Engineer: The target is chemotaxis protein CheW from Photobacterium: MKPEKIEDANSANEQIQWVTFNLENEIYGINVMDIQEVLRLSEIADVPGAPDFVMGIINLRGKVVTVIDTRKCFNLDSATITDNSRIMIVESADNVLGLLVDSVAEVIYLNRSQIDRAPKVGADENTMLIEGVAKLDDNIIILCNIENLLAKDEYKELTNLE
The starting minibinder is: GLRLSGNPSKEDAKAVLALVKSKEFKKIVELLLKDPNLAIDFDFTFNGVTYPFRFFRLDLNRPKLGKKIAIIGKFITKDGRPAAMALIQ

Backbone model:
């Protein structure tokens, strides 16, 4: 077997790594660069009066992190927590948030040519949660722009939770 | 295997290759295998360049291929750009 070789830097420059995750029967993806860490389920403390999209809060090494019901961001039914559930720690619009997802699936490479981007007709690009779609095997992967996870008013509601 | 993204140069890629062969990386992997909720910040110096890394673990649940583990290392390239490595086992 040949010694280990480094992949061509030019090829690596054209590829983006996505972490895919499941919500109900759909596969979603976010750029690995947006993820700070991923936690197995920890105890989520309820916050009375919190908005519908908030699952609660967790203690991450002494810091309070708000956990979002990611299904609600996509107008899906509320999450059911299982042993496969994960909390993805991301920074979105200058907020550190936990995203509760049904499971983490894969780490994949996608070239820009493999992504079918959302059409710009009448759309406000800066507010679109879905960046595009990719097809891998027989599955459609919905690629998310993490900066648009919540509406501006919803980010303001998070600051009220303290 | 080992994969890179985020526009690393050839020099950056050589540093990552050296890192994954190092005793320090072996210890980081052992820690992440014992506590999957860890995130480990580690500065790696190669040929006079210091690369700040953040390592964390993904538990991959792939229905067709079974469960696998990925070690993600986010770092900053020599010229200040964000990049990532992934080691899937």
């Amino acid at each position: 077997m040949k010694p280990e070789k480094i992949e061509d830097a030019n090829s690596a420059n054209e590829q983006i790594q996505w972490v895919t995750f499941n919500l109900e029967n759909e596969i979603y993806g976010i750029n690995v660069m947006d993820i700070q860490e991923v936690l197995r389920l920890s105890e989520i403390a309820d916050v009375p009066g919190a908005p519908d999209f908030v699952m609660g809060i967790i203690n991450l090494r002494g810091k309070v992190v708000t956990v979002i019901d990611t299904r609600k961001c996509f107008n899906l039914d509320s999450a059911t927590i299982t042993d496969n559930s994960r909390i993805m720690i991301v920074e979105s619009a200058d907020n550190v948030l936990g995203l509760l997802v049904d499971s983490v699936a894969e780490v994949i490479y996608l070239n820009r040519s493999q992504i079918d981007r959302a059409p710009k007709v009448g759309a406000d690009e800066n507010t679109m949660l879905i960046e595009g779609v990719a097809k891998l095997d027989d599955n459609i992967i919905i690629l998310c722009n993490i900066e648009n996870l919540l509406a501006k008013d919803e980010y303001k509601e998070l600051t009220n939770l303290e | 295997g080992l994969r890179l993204s985020g526009n690393p140069s050839k020099e950056d890629a050589k540093a990552v290759l050296a890192l994954v062969k190092s005793k320090e990386f072996k210890k980081i992997v052992e820690l992440l295998l014992k506590d999957p909720n860890l995130a480990i910040d580690f500065d790696f110096t190669f040929n006079g360049v210091t690369y700040p890394f953040r390592f964390f673990r993904l538990d991959l649940n792939r229905p067709k291929l079974g469960k696998k583990i990925a070690i993600i290392g986010k770092f900053i390239t020599k010229d200040g750009r964000p990049a990532a490595m992934a080691l899937i086992q």

Analyst: Every structure and binding outcome here is computed rather than measured.

Engineer: What do N to Q at position 7 and K to Y at position 74 do to the binder?

Analyst: They greatly impair predicted binding. In the parent sequence, loop residue N7 rests against target N13, while K74 hydrogen-bonds to the backbone of target M33 and I35. The candidate has no reliable bound structure. Tyrosine may be unable to replace lysine's bonds, but neither change is tested alone.

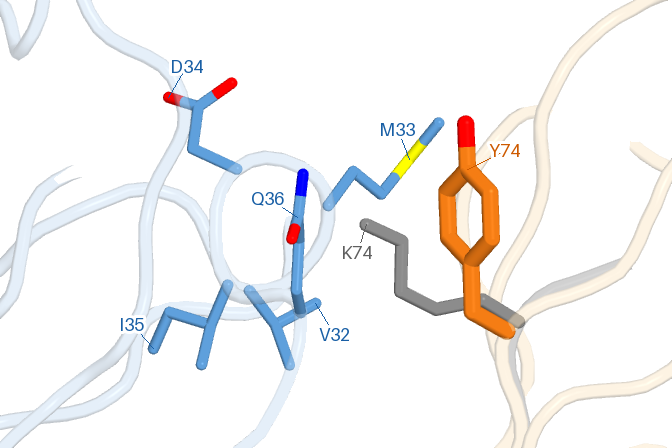
K to Y at position 74, with the old side chain gray, the new one orange, and target residues including M33 and I35 blue. Only one of the repeated predictions is pictured each time, with dashes for its possible hydrogen bonds; the description keeps to bonds found in a majority of the models.

Engineer: How would you sum up R to D at position 62 with K to R at position 68?

Analyst: A large predicted improvement, and both enter the parent sequence. Binder R62 lay against target E106; D62 forms a backbone hydrogen bond with target A105, despite the nearby negative charge of E106. Position 68 has no stable contact either way. Binder N61 also gains a backbone bond to A105, and binder K64 a salt bridge to target D137. Better strand pairing may outweigh some contacts lost elsewhere, though the credit belongs to the pair.

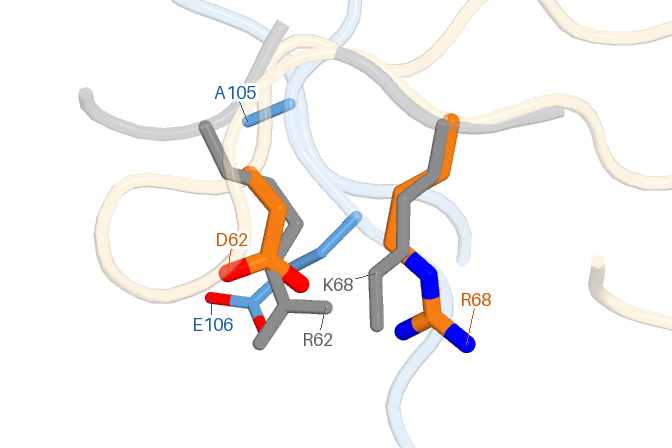
R to D at position 62 and K to R at position 68, with target A105 and E106.

Engineer: Is it fair to say that A to M at position 13 with D to V at position 59 outperforms the parent sequence?

Analyst: No, it is predicted to underperform badly. Helix residue A13 only grazes target I6, but D59, on the binder's third strand, forms salt bridges with target R40 and R86. The candidate cannot be placed confidently on the target. I suspect the lost charge, although the methionine could contribute.

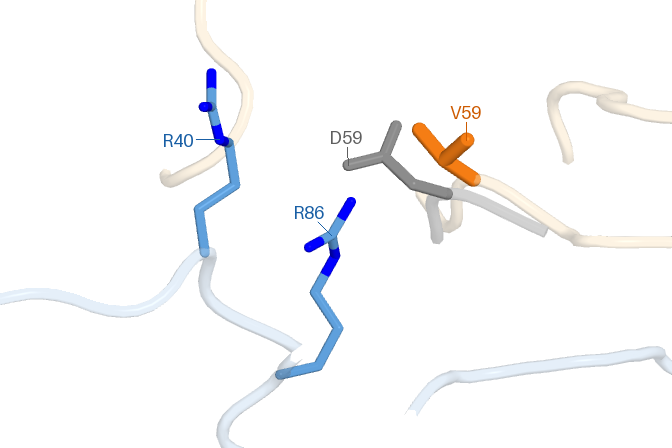
D to V at position 59, with target R40 and R86.

Engineer: Does P to K at position 82 outperform the parent sequence?

Analyst: No, they perform alike in the predictions, so proline stays. Either residue on the fifth strand only brushes target M33. Binder S5 gains packing against target Y109, without evident benefit.

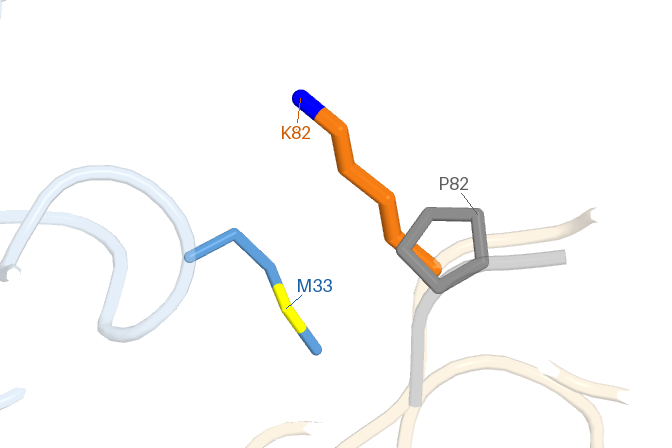
P to K at position 82, with target M33.

Engineer: Do K to Q at position 21 and D to P at position 59 favour binding or disfavour it?

Analyst: They strongly disfavour predicted binding, and no dependable complex emerges. Binder K21, in the helix, has no lasting target contact. Proline at 59 removes the charge that pairs with target R40 and R86 and could distort the strand, making it the likelier cause.

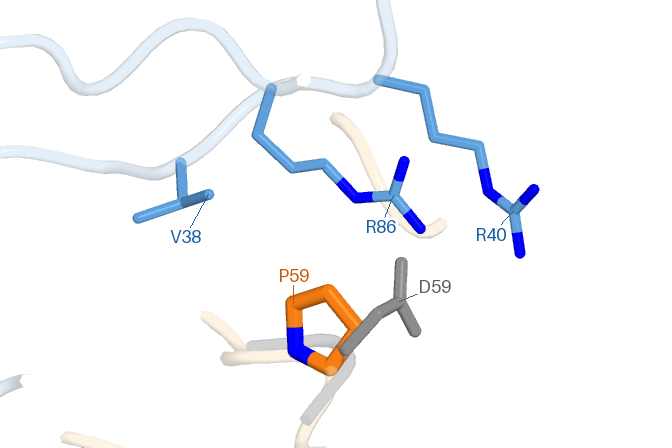
D to P at position 59, with target V38, R40 and R86.

Engineer: Explain what A to S at position 84 does.

Analyst: It enhances predicted binding and is kept. On the fifth strand, alanine packs against target M33; serine adds a hydroxyl that hydrogen-bonds to target Q17. Binder S5 trades its earlier bond to Q17 for bonds to the backbone of target Q15 and Q17. This rearranged polar network plausibly explains the gain.

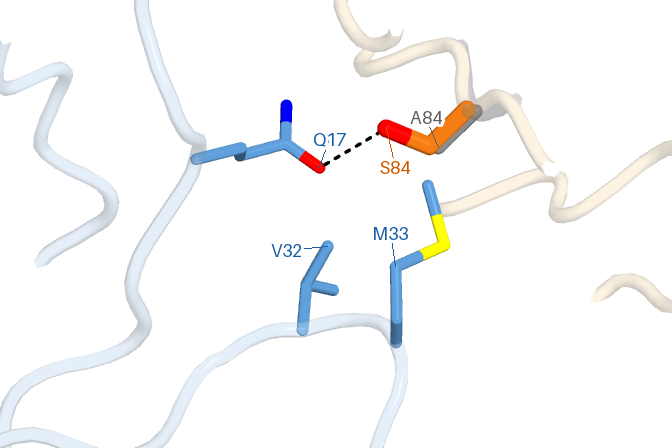
A to S at position 84, with target Q17, V32 and M33.

Engineer: Briefly, what is the consequence of A to Q at position 13?

Analyst: A predicted improvement, which carries forward. Alanine hardly reaches target I6 from the helix, whereas the longer glutamine packs against it. Binder L2 gains packing on target P3 and a backbone bond with target E7, and binder R3 meets target D8. The benefit may come from engaging the target's N-terminal stretch more broadly.

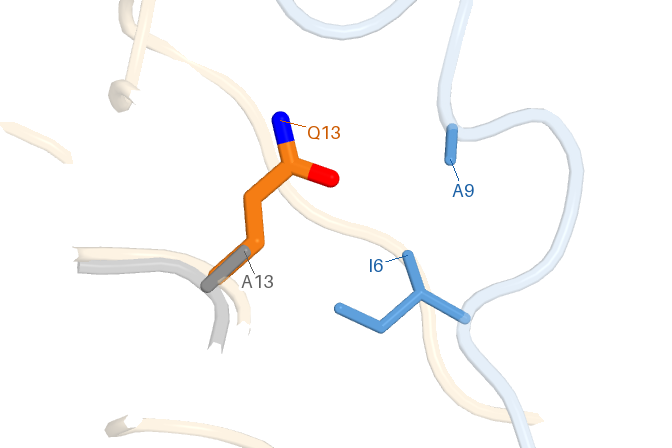
A to Q at position 13, with target I6 and A9.

Engineer: Would you say D to L at position 59 outperforms the parent sequence?

Analyst: No, its predicted binding is far worse. Leucine still packs against target R86, but the salt bridges to target R40 and R86 disappear, as does binder N61's backbone bond to target A105. This isolates position 59 and, with the valine and proline candidates, suggests that these arginines need an acidic partner.

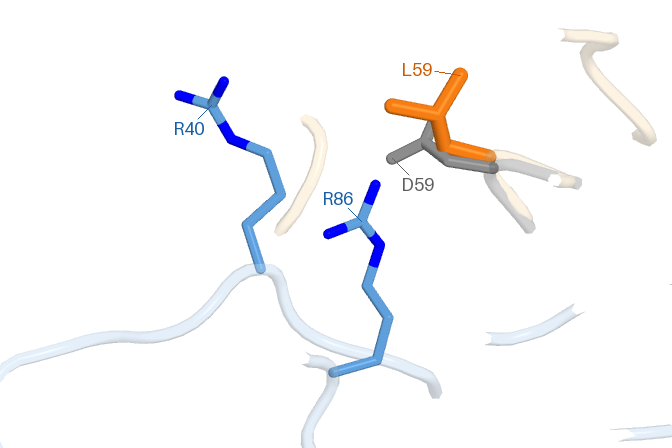
D to L at position 59, with target R40 and R86.

Engineer: Does I to A at position 88 beat the parent sequence?

Analyst: No, they are predicted to perform alike, and isoleucine stays. From the fifth strand it touches target V107, which alanine no longer does. That hydrophobic contact appears dispensable.

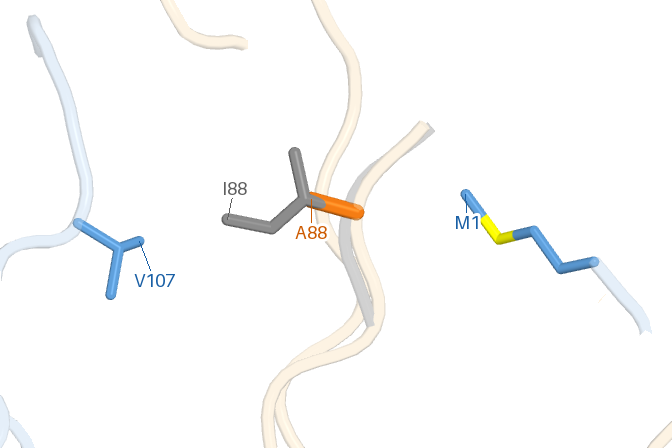
I to A at position 88, with target M1 and V107.

Engineer: Is K to L at position 67 favourable or unfavourable?

Analyst: Unfavourable, by prediction. Lysine on the fourth strand hydrogen-bonds to target N84, which leucine's side chain cannot do. Also lost are binder N61's backbone bond to target A105, binder D62's packing on target E106 and binder K64's salt bridge to target D137. Lysine may help position this whole region.

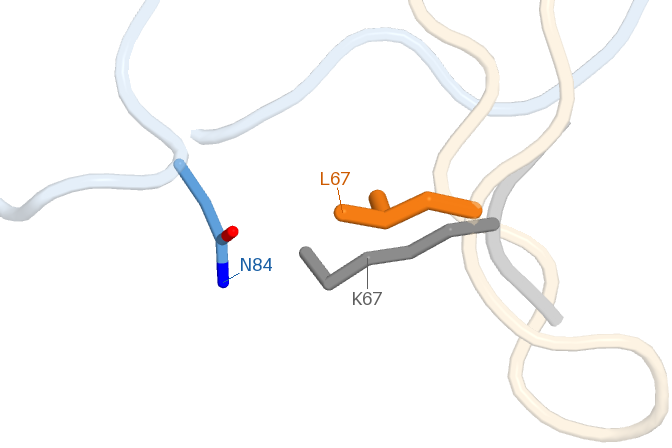
K to L at position 67, with target N84.

Engineer: What does L to K at position 87 do to binding?

Analyst: It leaves predicted binding about unchanged and is not kept. This fifth-strand position swaps packing on target M1 and P3 for a salt bridge with target E4. Binder D59 loses its salt bridge to target R86, but gains a backbone hydrogen bond to it and packing on target R40. The exchanges seem to cancel.

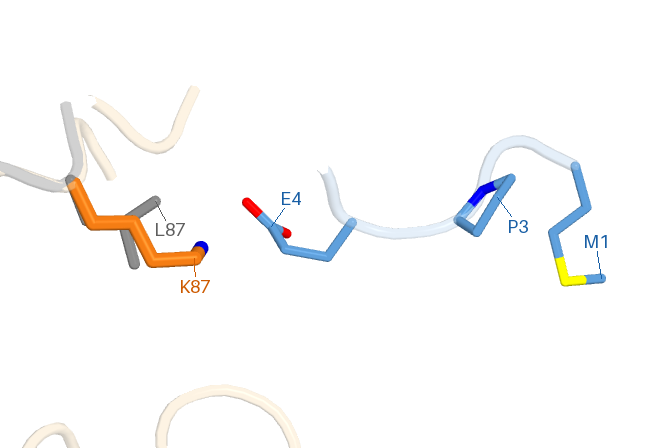
L to K at position 87, with target M1, P3 and E4.

Engineer: What is the short verdict on A to M at position 39 with L to K at position 65?

Analyst: Improvement in predicted binding; both join the parent sequence. Loop residue 39 packs against target E37 before and after. Binder L65 had no stable contact, but K65 forms a salt bridge with target E106, as binder R68 now does too. Binder F56 gains target V38, while binder K64 loses its bridge to target D137. Positive charge around E106 is a plausible explanation, but methionine's share cannot be separated.

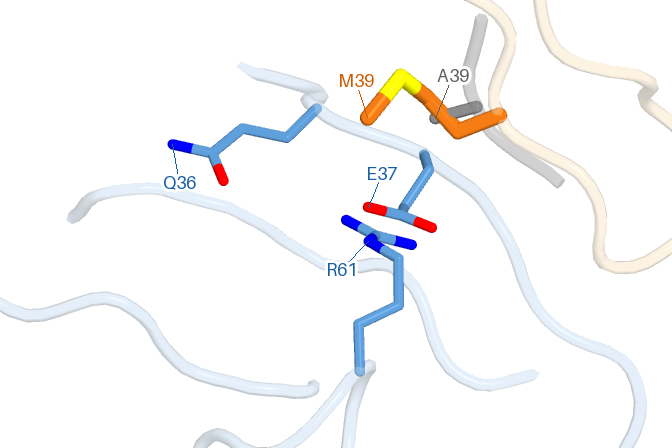
A to M at position 39, with target Q36, E37 and R61.

Engineer: Is it accurate that K to R at position 64 outperforms the parent sequence?

Analyst: No, predicted performance is on par, so lysine remains. By now this loop lysine only skims target D137, and arginine finds no steady partner, so there is apparently little to lose.

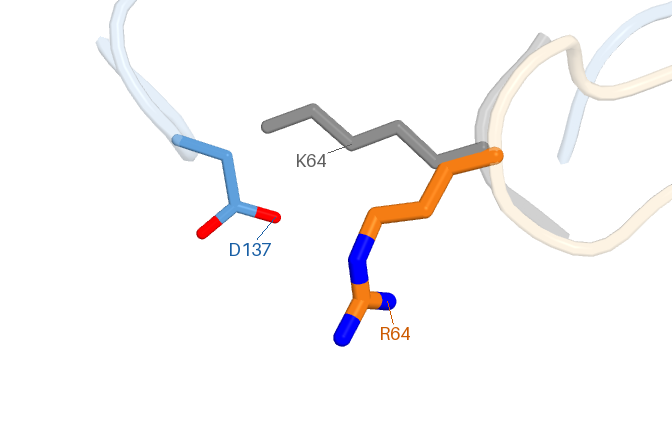
K to R at position 64, with target D137.

Engineer: Does N to Y at position 37 outperform the parent sequence?

Analyst: No, it is predicted to underperform. The loop asparagine packs against target L39 and hydrogen-bonds to the backbone of target R40. Tyrosine keeps both, adding packing on R40 and a bond to the backbone of target L41. Binder F56 loses target V38, but the contacts do not clearly explain the decline.

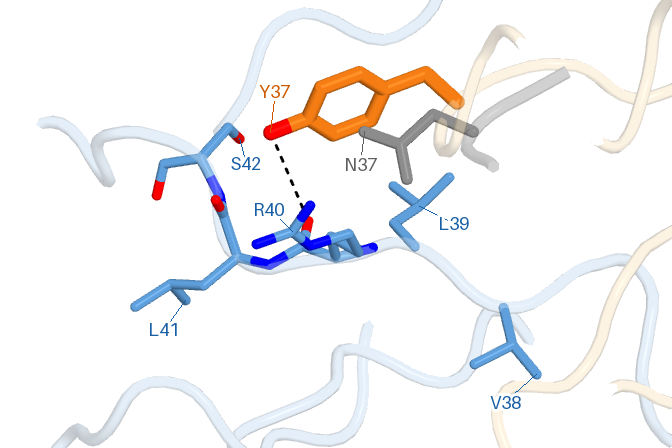
N to Y at position 37, with target V38, L39, R40 and L41.

Engineer: Does Q to K at position 13 favour binding or disfavour it?

Analyst: Neither, the prediction suggests, so glutamine stays. Lysine gives up the packing on target I6, and binder R3 loses target D8, while binder S5 and P82 pick up target Y109 and M33 respectively. Touching I6 from this position therefore seems optional, and may not be why glutamine beats alanine.

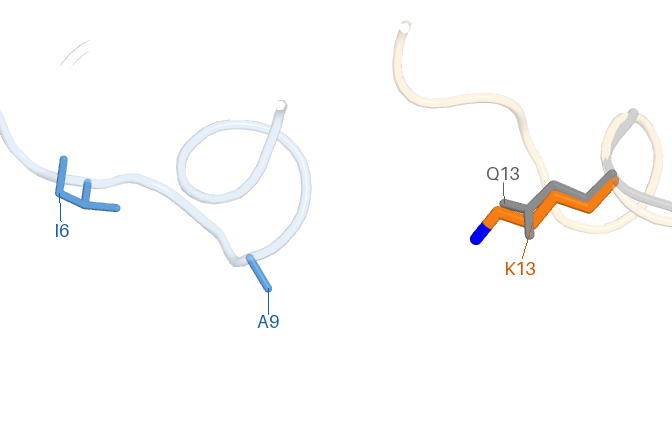
Q to K at position 13, with target I6 and A9.

Engineer: Explain the effect of N to M at position 61.

Analyst: Predicted binding is essentially unchanged, and asparagine is retained. Both residues make backbone hydrogen bonds from the third strand to target V104 and A105; methionine adds packing on target N84. The backbone probably does the important work here.

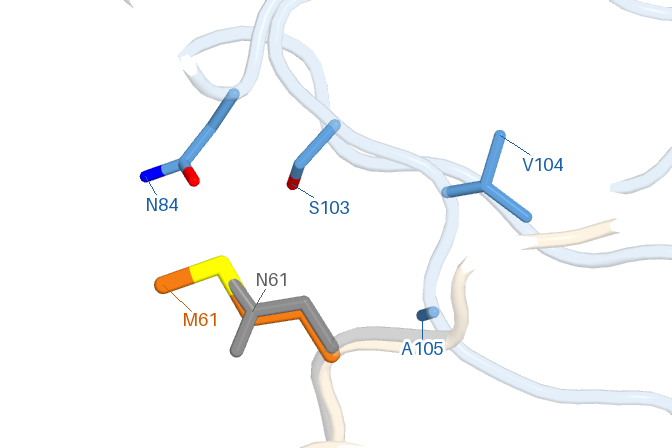
N to M at position 61, with target N84, V104 and A105.

Engineer: Which design comes out best overall?

Analyst: The one carrying Q13, M39, D62, K65, R68 and S84. It has a confidently modelled interface and far better predicted binding than the start: GLRLSGNPSKEDQKAVLALVKSKEFKKIVELLLKDPNLMIDFDFTFNGVTYPFRFFRLDLNDPKKGKRIAIIGKFITKDGRPASMALIQ

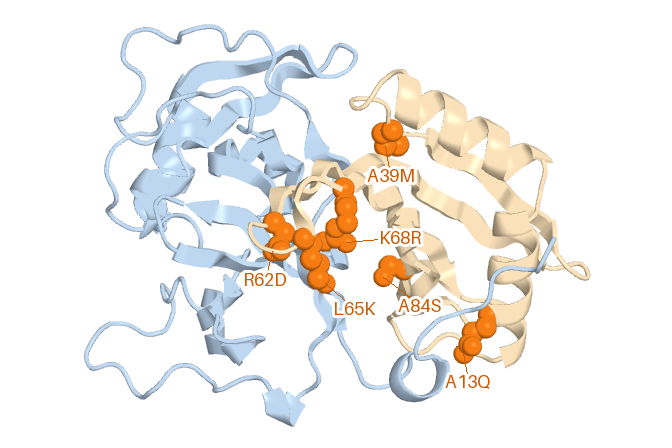
The final complex, with the target pale blue, the binder pale orange and side chains that differ from the start as orange spheres.

Engineer: What does this target want from a binder?

Analyst: The predictions favour a strand that pairs through binder position 61 with the backbone of target V104 and A105. Along it, hydrophobic F56, L58 and L60 cover target I35 to V38, V19 and A105 to V107, though those binder positions are never varied. The clearest side-chain preference is aspartate at 59, facing target R40 and R86.

They also favour a small hydroxyl at binder position 84 for target Q17, and glutamine or lysine over alanine at 13. Positive residues at 65 and 68 beside target E106, and lysine at 74 against the backbone of target M33 and I35, look useful too, on evidence from paired changes only.

The predictions argue against a nonpolar residue at binder position 59, leucine at 67 and bulky tyrosine at 37, despite its extra contacts. Positions 64, 82, 87 and 88 tolerate the changes tried, with no predicted gain.